Reading a nanobody interface on a fungal cupin

The starting design was a 122-residue nanobody set against a largely loop-built surface of a cupin type-1 domain-containing protein from leotiomyceta. All structures and outcomes here are computed, and none has been checked by experiment. Numbering runs sequentially along each chain, not by an antibody scheme.

Target: MASTEMTTIAPPEQYVLPATKYCPNSEMPVLIYRNVLPHPRSEKTVQEWIEKNGWFRAGIVWPAVYRRHFHPNVHECYAVLSGSSEVLMGVGKLDDAATPNSKASSQLGLLLTLREGDVIIHPAGTGHSNISDEGRYRYLSFFPEGSPKWISENGDKPLEDYGEMWEQIKNVPMPQDPVTGGKGHLTRAWKGGSGDD

Starting nanobody: QVQLVESGGGLVQAGGSLRLSCAASGRGFILETVGWFRQAPGKERDIVAAIDFDLGEIYYADSVKGRFTISRDNAKNTVYLQMNSLKPEDTAVYYCNASFKSPVTGRSYPSWGQGTQVTVSS

Predicted structure:
Amino acid sequence: MASTEMTTIAPPEQYVLPATKYCPNSEMPVLIYRNVLPHPRSEKTVQEWIEKNGWFRAGIVWPAVYRRHFHPNVHECYAVLSGSSEVLMGVGKLDDAATPNSKASSQLGLLLTLREGDVIIHPAGTGHSNISDEGRYRYLSFFPEGSPKWISENGDKPLEDYGEMWEQIKNVPMPQDPVTGGKGHLTRAWKGGSGDD
Amino acid sequence: QVQLVESGGGLVQAGGSLRLSCAASGRGFILETVGWFRQAPGKERDIVAAIDFDLGEIYYADSVKGRFTISRDNAKNTVYLQMNSLKPEDTAVYYCNASFKSPVTGRSYPSWGQGTQVTVSS
Repeated sequence: MASTEMTTIAPPEQYVLPATKYCPNSEMPVLIYRNVLPHPRSEKTVQEWIEKNGWFRAGIVWPAVYRRHFHPNVHECYAVLSGSSEVLMGVGKLDDAATPNSKASSQLGLLLTLREGDVIIHPAGTGHSNISDEGRYRYLSFFPEGSPKWISENGDKPLEDYGEMWEQIKNVPMPQDPVTGGKGHLTRAWKGGSGDD
Repeated sequence: QVQLVESGGGLVQAGGSLRLSCAASGRGFILETVGWFRQAPGKERDIVAAIDFDLGEIYYADSVKGRFTISRDNAKNTVYLQMNSLKPEDTAVYYCNASFKSPVTGRSYPSWGQGTQVTVSS
């Protein structure tokens, strides 16, 4: 039997984000597990729960971070401890992006809501930022075992100006699934897309 | 193994200033990020300001923007919080929280300081 926890946890939402002029994104989808964190949703409990699956906390207890950014050299996972936030995915600083109130057809990016109890996994290269903070949005950030110090890029120059970024993104190792452990929904989603199973 | 020590708290009149320090000590670790948090009696611990050591990226809570400034001294592994125009509602225990990275294992280790009291009298 594979990990028993995978069979009891609902499959994550998946979002493939196309590259923009200023943000590479990834062919691997962003994954969101909704409301999966154990109670109590404290710093200690959540950290211990995620870290059993080969992802390790870095940074502080984060508030909303409004600066658009991406990390070409690491995969990243957030676990939301409290509150909620609208998040803007898949765009860099200079992209003309969707807003909560409207989206013109030329505007880029994906607006999502993250709430207490959610776990989001974004592959290397994925643009992300918060655009709101409801109810003291707080989260922990995790990286797979063995990850280097993250590089942070803002998307303030065209992708052509970055040299070998795509190779860097492609070469980030496949991690365990932070929610189910082992080979879980993450492994299937990131190895082959539709039809691989 | 890695220790964080806050200092610089005290009693100050409204409108006054204080400078808090968070000094990190220990060997074989790289300081990644530091945040200042505060907890008033009966309230939850809340973020005040944060800084990433590599990128120099800075966050401030809305309640302190324009009054508080976070800064760093990489040579001393120390982060400062300059608090100006203090108000009675800034009264709290101030804590630093930091993430350290081991260059040997690649893992990061969070740590909290013991806290320093700031009291702002009217």

In CDR1, T33 rested on target I60 and W62, while E32 formed a salt bridge with target K149. CDR2 reached the same lysine, as well as target R67 and S152. CDR3 ran along target F56 to G59, and the framework contributed salt bridges from E44 and D46 to target arginines. Each trial altered the reference, meaning the best design up to that point.

Trial 1 combined T33→L with S99→Y and gave a large predicted loss. T33 had touched target I60 and W62, and S99 in CDR3 had hydrogen-bonded to the backbone of target G59. The variant could not be placed reliably. Both side chains grew, so crowding was plausible, but neither could be blamed individually.

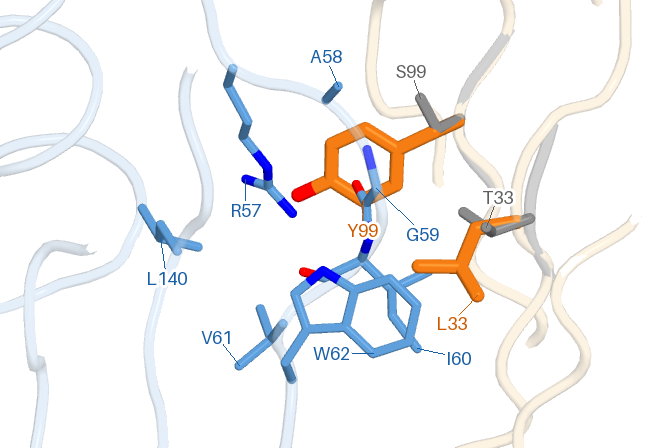
T33→L and S99→Y laid onto the earlier pose near target G59, I60 and W62, with old side chains gray, new ones orange and target residues blue. Dashes in these pictures mark polar contacts in a single prediction; the text counts only contacts that most of the models share.

In trial 2, T33→Y alone was predicted to weaken binding greatly. Again no dependable pose emerged. The space that threonine had occupied beside target I60 and W62 was probably too tight for an aromatic ring.

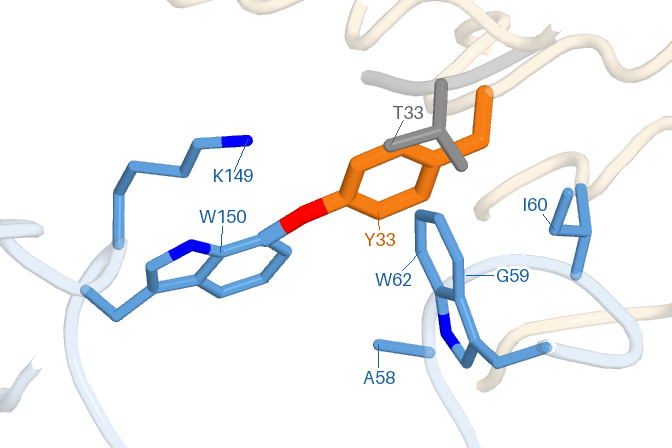
T33→Y beside target I60, W62 and W150.

Trial 3, D54→Y in CDR2, was expected to hurt badly. The aspartate had lain against target K149, while the tyrosine variant had no trustworthy placement. Losing a negative charge beside a lysine may have mattered, as may the added bulk.

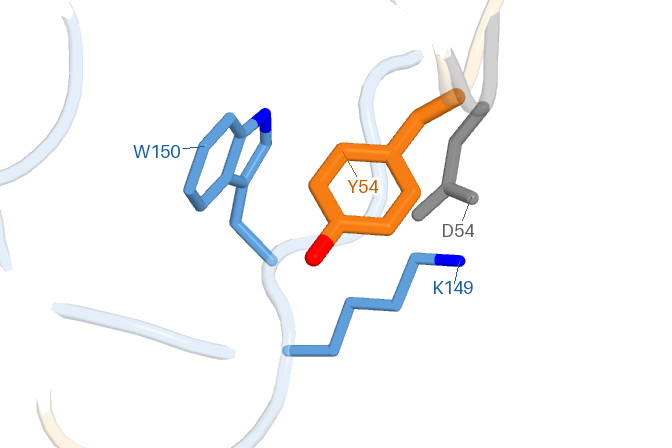
D54→Y with target K149 and W150.

Trial 4 made G106→N in CDR3, which was predicted to be tolerated, with little change. Glycine and asparagine both merely grazed target S147, suggesting a position at the rim of the interface. The reference kept its glycine.

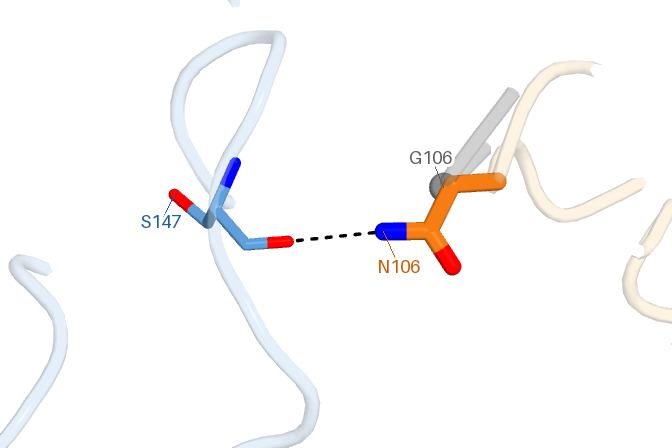
G106→N near target S147.

For trial 5, S108→A in CDR3, the result was a predicted loss. Serine had sat against target A58, and with alanine the pose became uncertain. Only a hydroxyl was removed, and no hydrogen bond to the target had been seen for it, so the contacts left this unexplained.

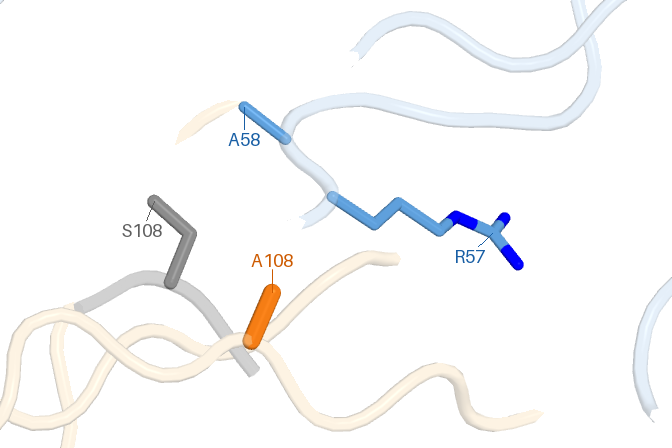
S108→A beside target R57 and A58.

N97→W, in trial 6, was predicted to be damaging. The asparagine, at the base of CDR3, had touched target I60. The variant lacked a reliable pose, perhaps because the much larger indole could not fit there.

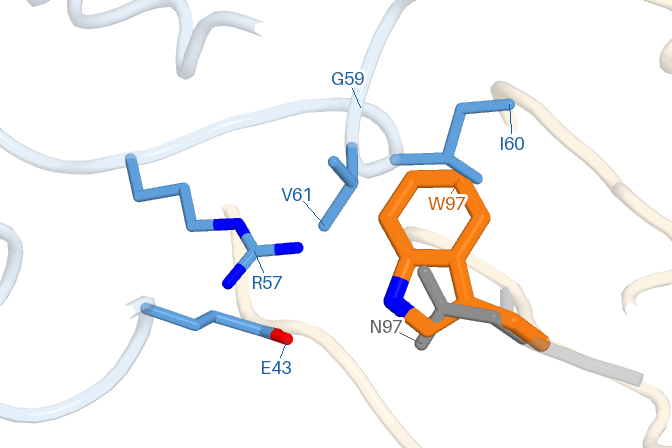
N97→W laid onto the earlier pose near target G59, I60 and V61.

Trial 7 introduced L55→E in CDR2 and left predicted binding about the same. Glutamate retained leucine's contact with target S152 and added a hydrogen bond to its backbone. A new hydrogen bond need not bring a net benefit, since polar groups give up water to form it. The starting design remained the reference.

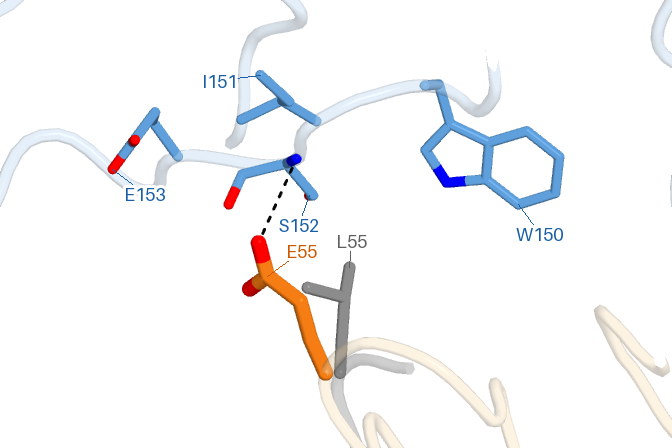
L55→E with target W150, I151, S152 and E153.

Trial 8 paired L55→I with P110→I for a predicted gain. I55 only brushed target R67 and S152, while I110 in CDR3 kept proline's contact with target R57. Elsewhere, binder E32 gained packing against target K149, N97 eased away from target I60, and W112 lost its hydrogen bond to target E43. Replacing proline may have let CDR3 settle differently, but the contacts offered no clear explanation and neither substitution was isolated. Both entered the reference.

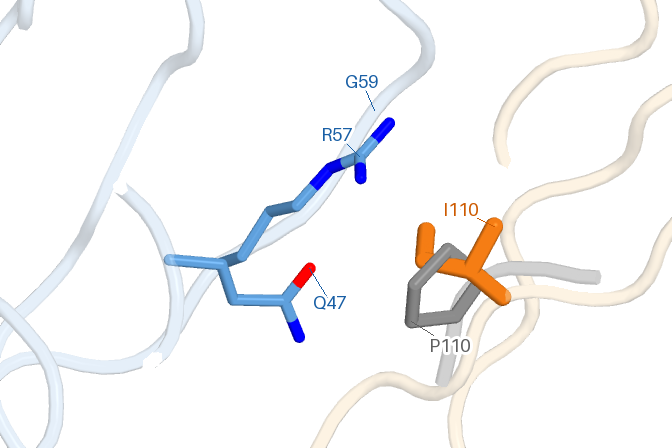
P110→I near target Q47, R57 and G59.

In trial 9, N97→L with S108→F was expected to hurt. Leucine sat more firmly on target I60 than asparagine had, and phenylalanine reached target R57 as well as A58. Binder E32 and R107 gained salt bridges to target K149 and E51, respectively. However, E32 lost its packing against target K149 and W150, and binder E57 its packing against target R67. The local additions may have come at the expense of the wider fit.

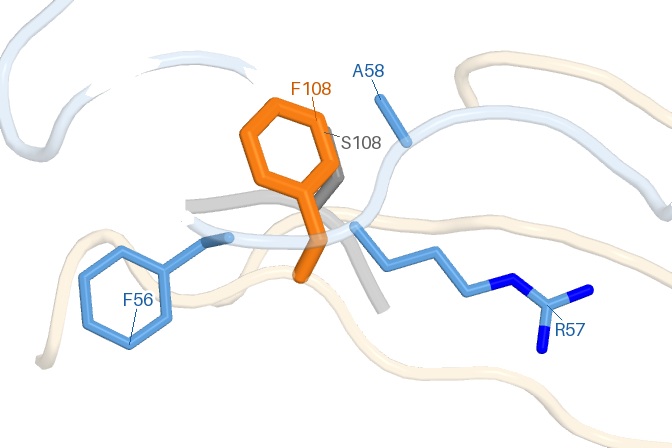
S108→F beside target F56, R57 and A58.

Trial 10 joined T33→F to I110→L and was predicted to be severely damaging. With no credible pose, the former contacts of T33 with target I60 and W62, and of I110 with target R57, could not be followed. The ring at 33 was a natural suspect after trial 2, though the leucine could have contributed.

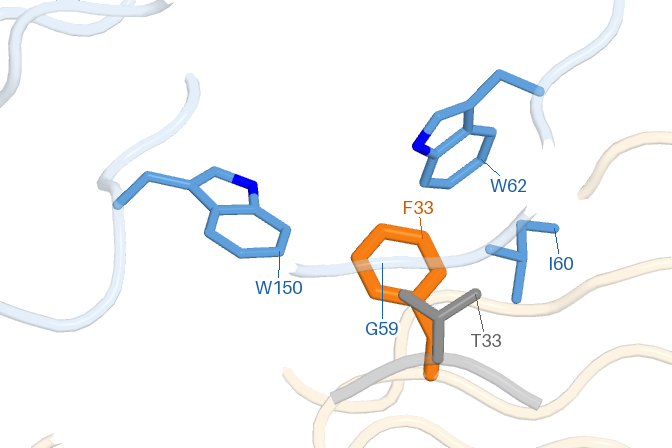
T33→F with target G59, I60, W62 and W150.

Trial 11, T33→D, gave a large predicted gain. Aspartate preserved the contacts with target I60 and W62, extended to G59, and hydrogen-bonded to both W62 and the I60 backbone. Binder A50 and D52 came to rest on target W62, and D54 gained a hydrogen bond to target W150. Binder E57 gave up its salt bridge to target R67, and E32 its packing against target K149. Despite its hydrophobic side chains, this patch apparently offered hydrogen-bond donors that a short carboxylate could reach. D33 was carried forward.

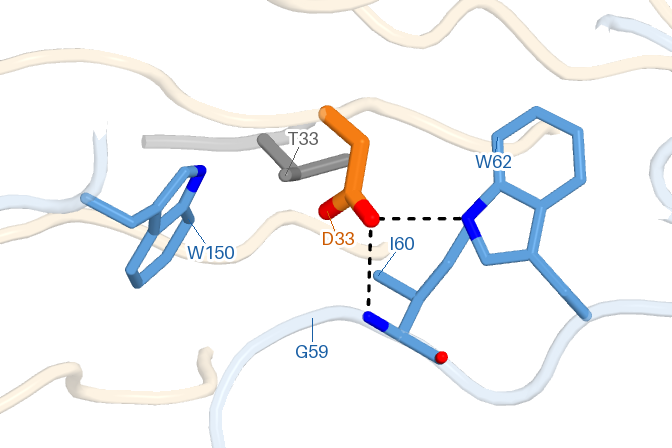
T33→D with target G59, I60, W62 and W150.

In trial 12, A50→T in CDR2 was predicted to weaken binding sharply. Alanine had lain against target W62, whereas threonine met I60. Binder N97 and W112 gained hydrogen bonds, but D33 lost those it had just acquired and E32 left target W150. The branched side chain probably shifted the fit around D33.

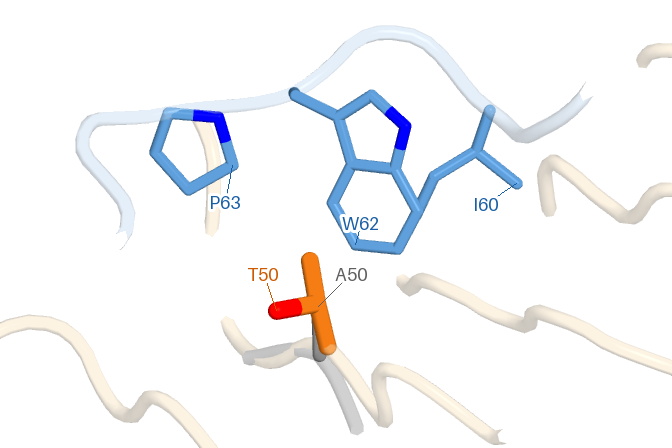
A50→T near target I60, W62 and P63.

With D52→Y in CDR2, trial 13 produced a large predicted loss. Tyrosine kept aspartate's contact with target W62 and added P63. The contacts did not account for the outcome, though the added bulk or lost charge might have.

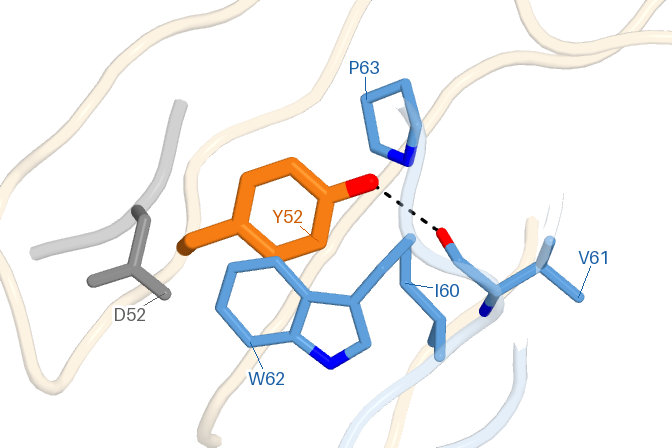
D52→Y with target I60, V61, W62 and P63.

Trial 14 combined I55→D with S108→W and was expected to hurt. I55, by then resting on target H69, gave way to an aspartate that formed a salt bridge with target R67, as did binder D52 and D54. W108 reached beyond target A58 to K149 and W150. Meanwhile, binder E32, D33 and E57 lost contact with target W150, G59 and W62, respectively. The rearrangement seemingly cost more than the salt bridges supplied, though the two substitutions could not be separated.

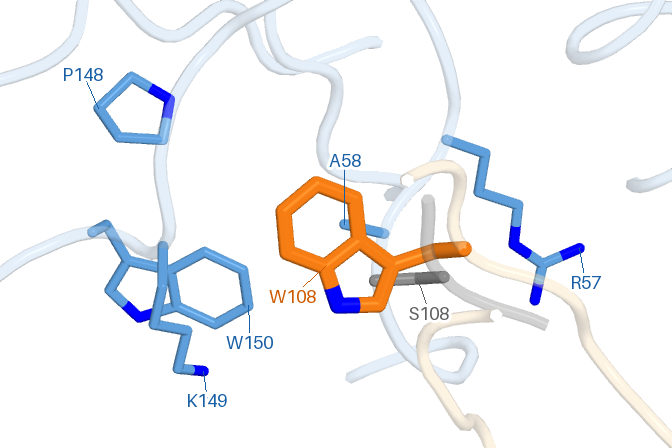
S108→W with target A58, P148, K149 and W150.

Trial 15, K101→W in CDR3, was predicted to strengthen binding. The lysine had lain against target K149, placing like charges together. Tryptophan spread across target F56, P148, K149 and W150, while binder R107 gained a salt bridge to target E51 and S108 met target F56. The indole likely suited this broad aromatic and aliphatic surface, and may also have relieved repulsion. W101 was retained.

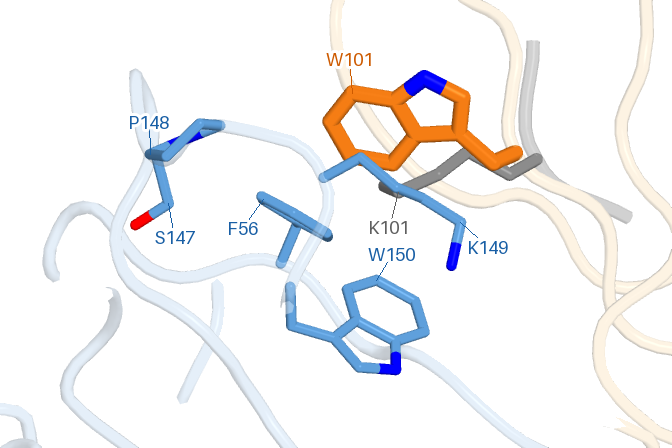
K101→W with target F56, P148, K149 and W150.

The best design overall carried T33→D, L55→I, K101→W and P110→I. It showed a large predicted gain over the start, and its interface was modelled with confidence.

Final nanobody: QVQLVESGGGLVQAGGSLRLSCAASGRGFILEDVGWFRQAPGKERDIVAAIDFDIGEIYYADSVKGRFTISRDNAKNTVYLQMNSLKPEDTAVYYCNASFWSPVTGRSYISWGQGTQVTVSS

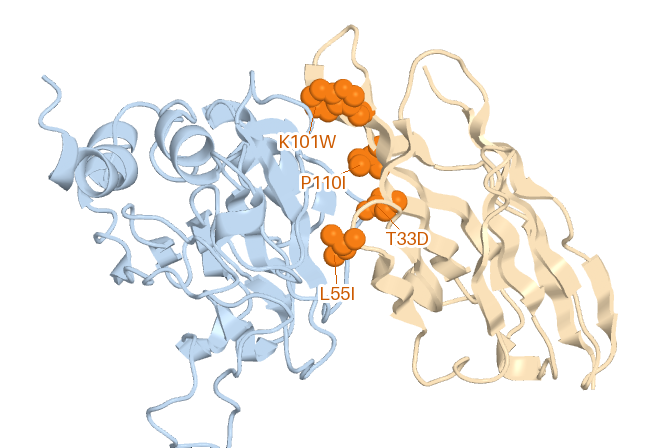
The whole final complex, with the target pale blue, the binder pale orange and side chains that differ from the start as orange spheres.

For this target, the predictions favored a short hydrogen-bond acceptor, aspartate, at binder position 33, facing target I60 and W62, with small A50 and D52 alongside. They favored a broad aromatic at 101, covering target F56 and P148 to W150. Isoleucines at 55 and 110 were supported only as a pair, and position 106 accepted glycine or asparagine. The final model also retained binder S99 against the target G59 backbone and D46 against target R136 and R138, though neither was tested alone.

The predictions argued against bulky side chains at binder positions 33, 52, 54 and 97, and against even threonine at 50. No variant that replaced S108 matched its reference. Added contacts were not enough in themselves, and the ones to distrust were those that came with a loosened hold on target G59 to W62 or on W150.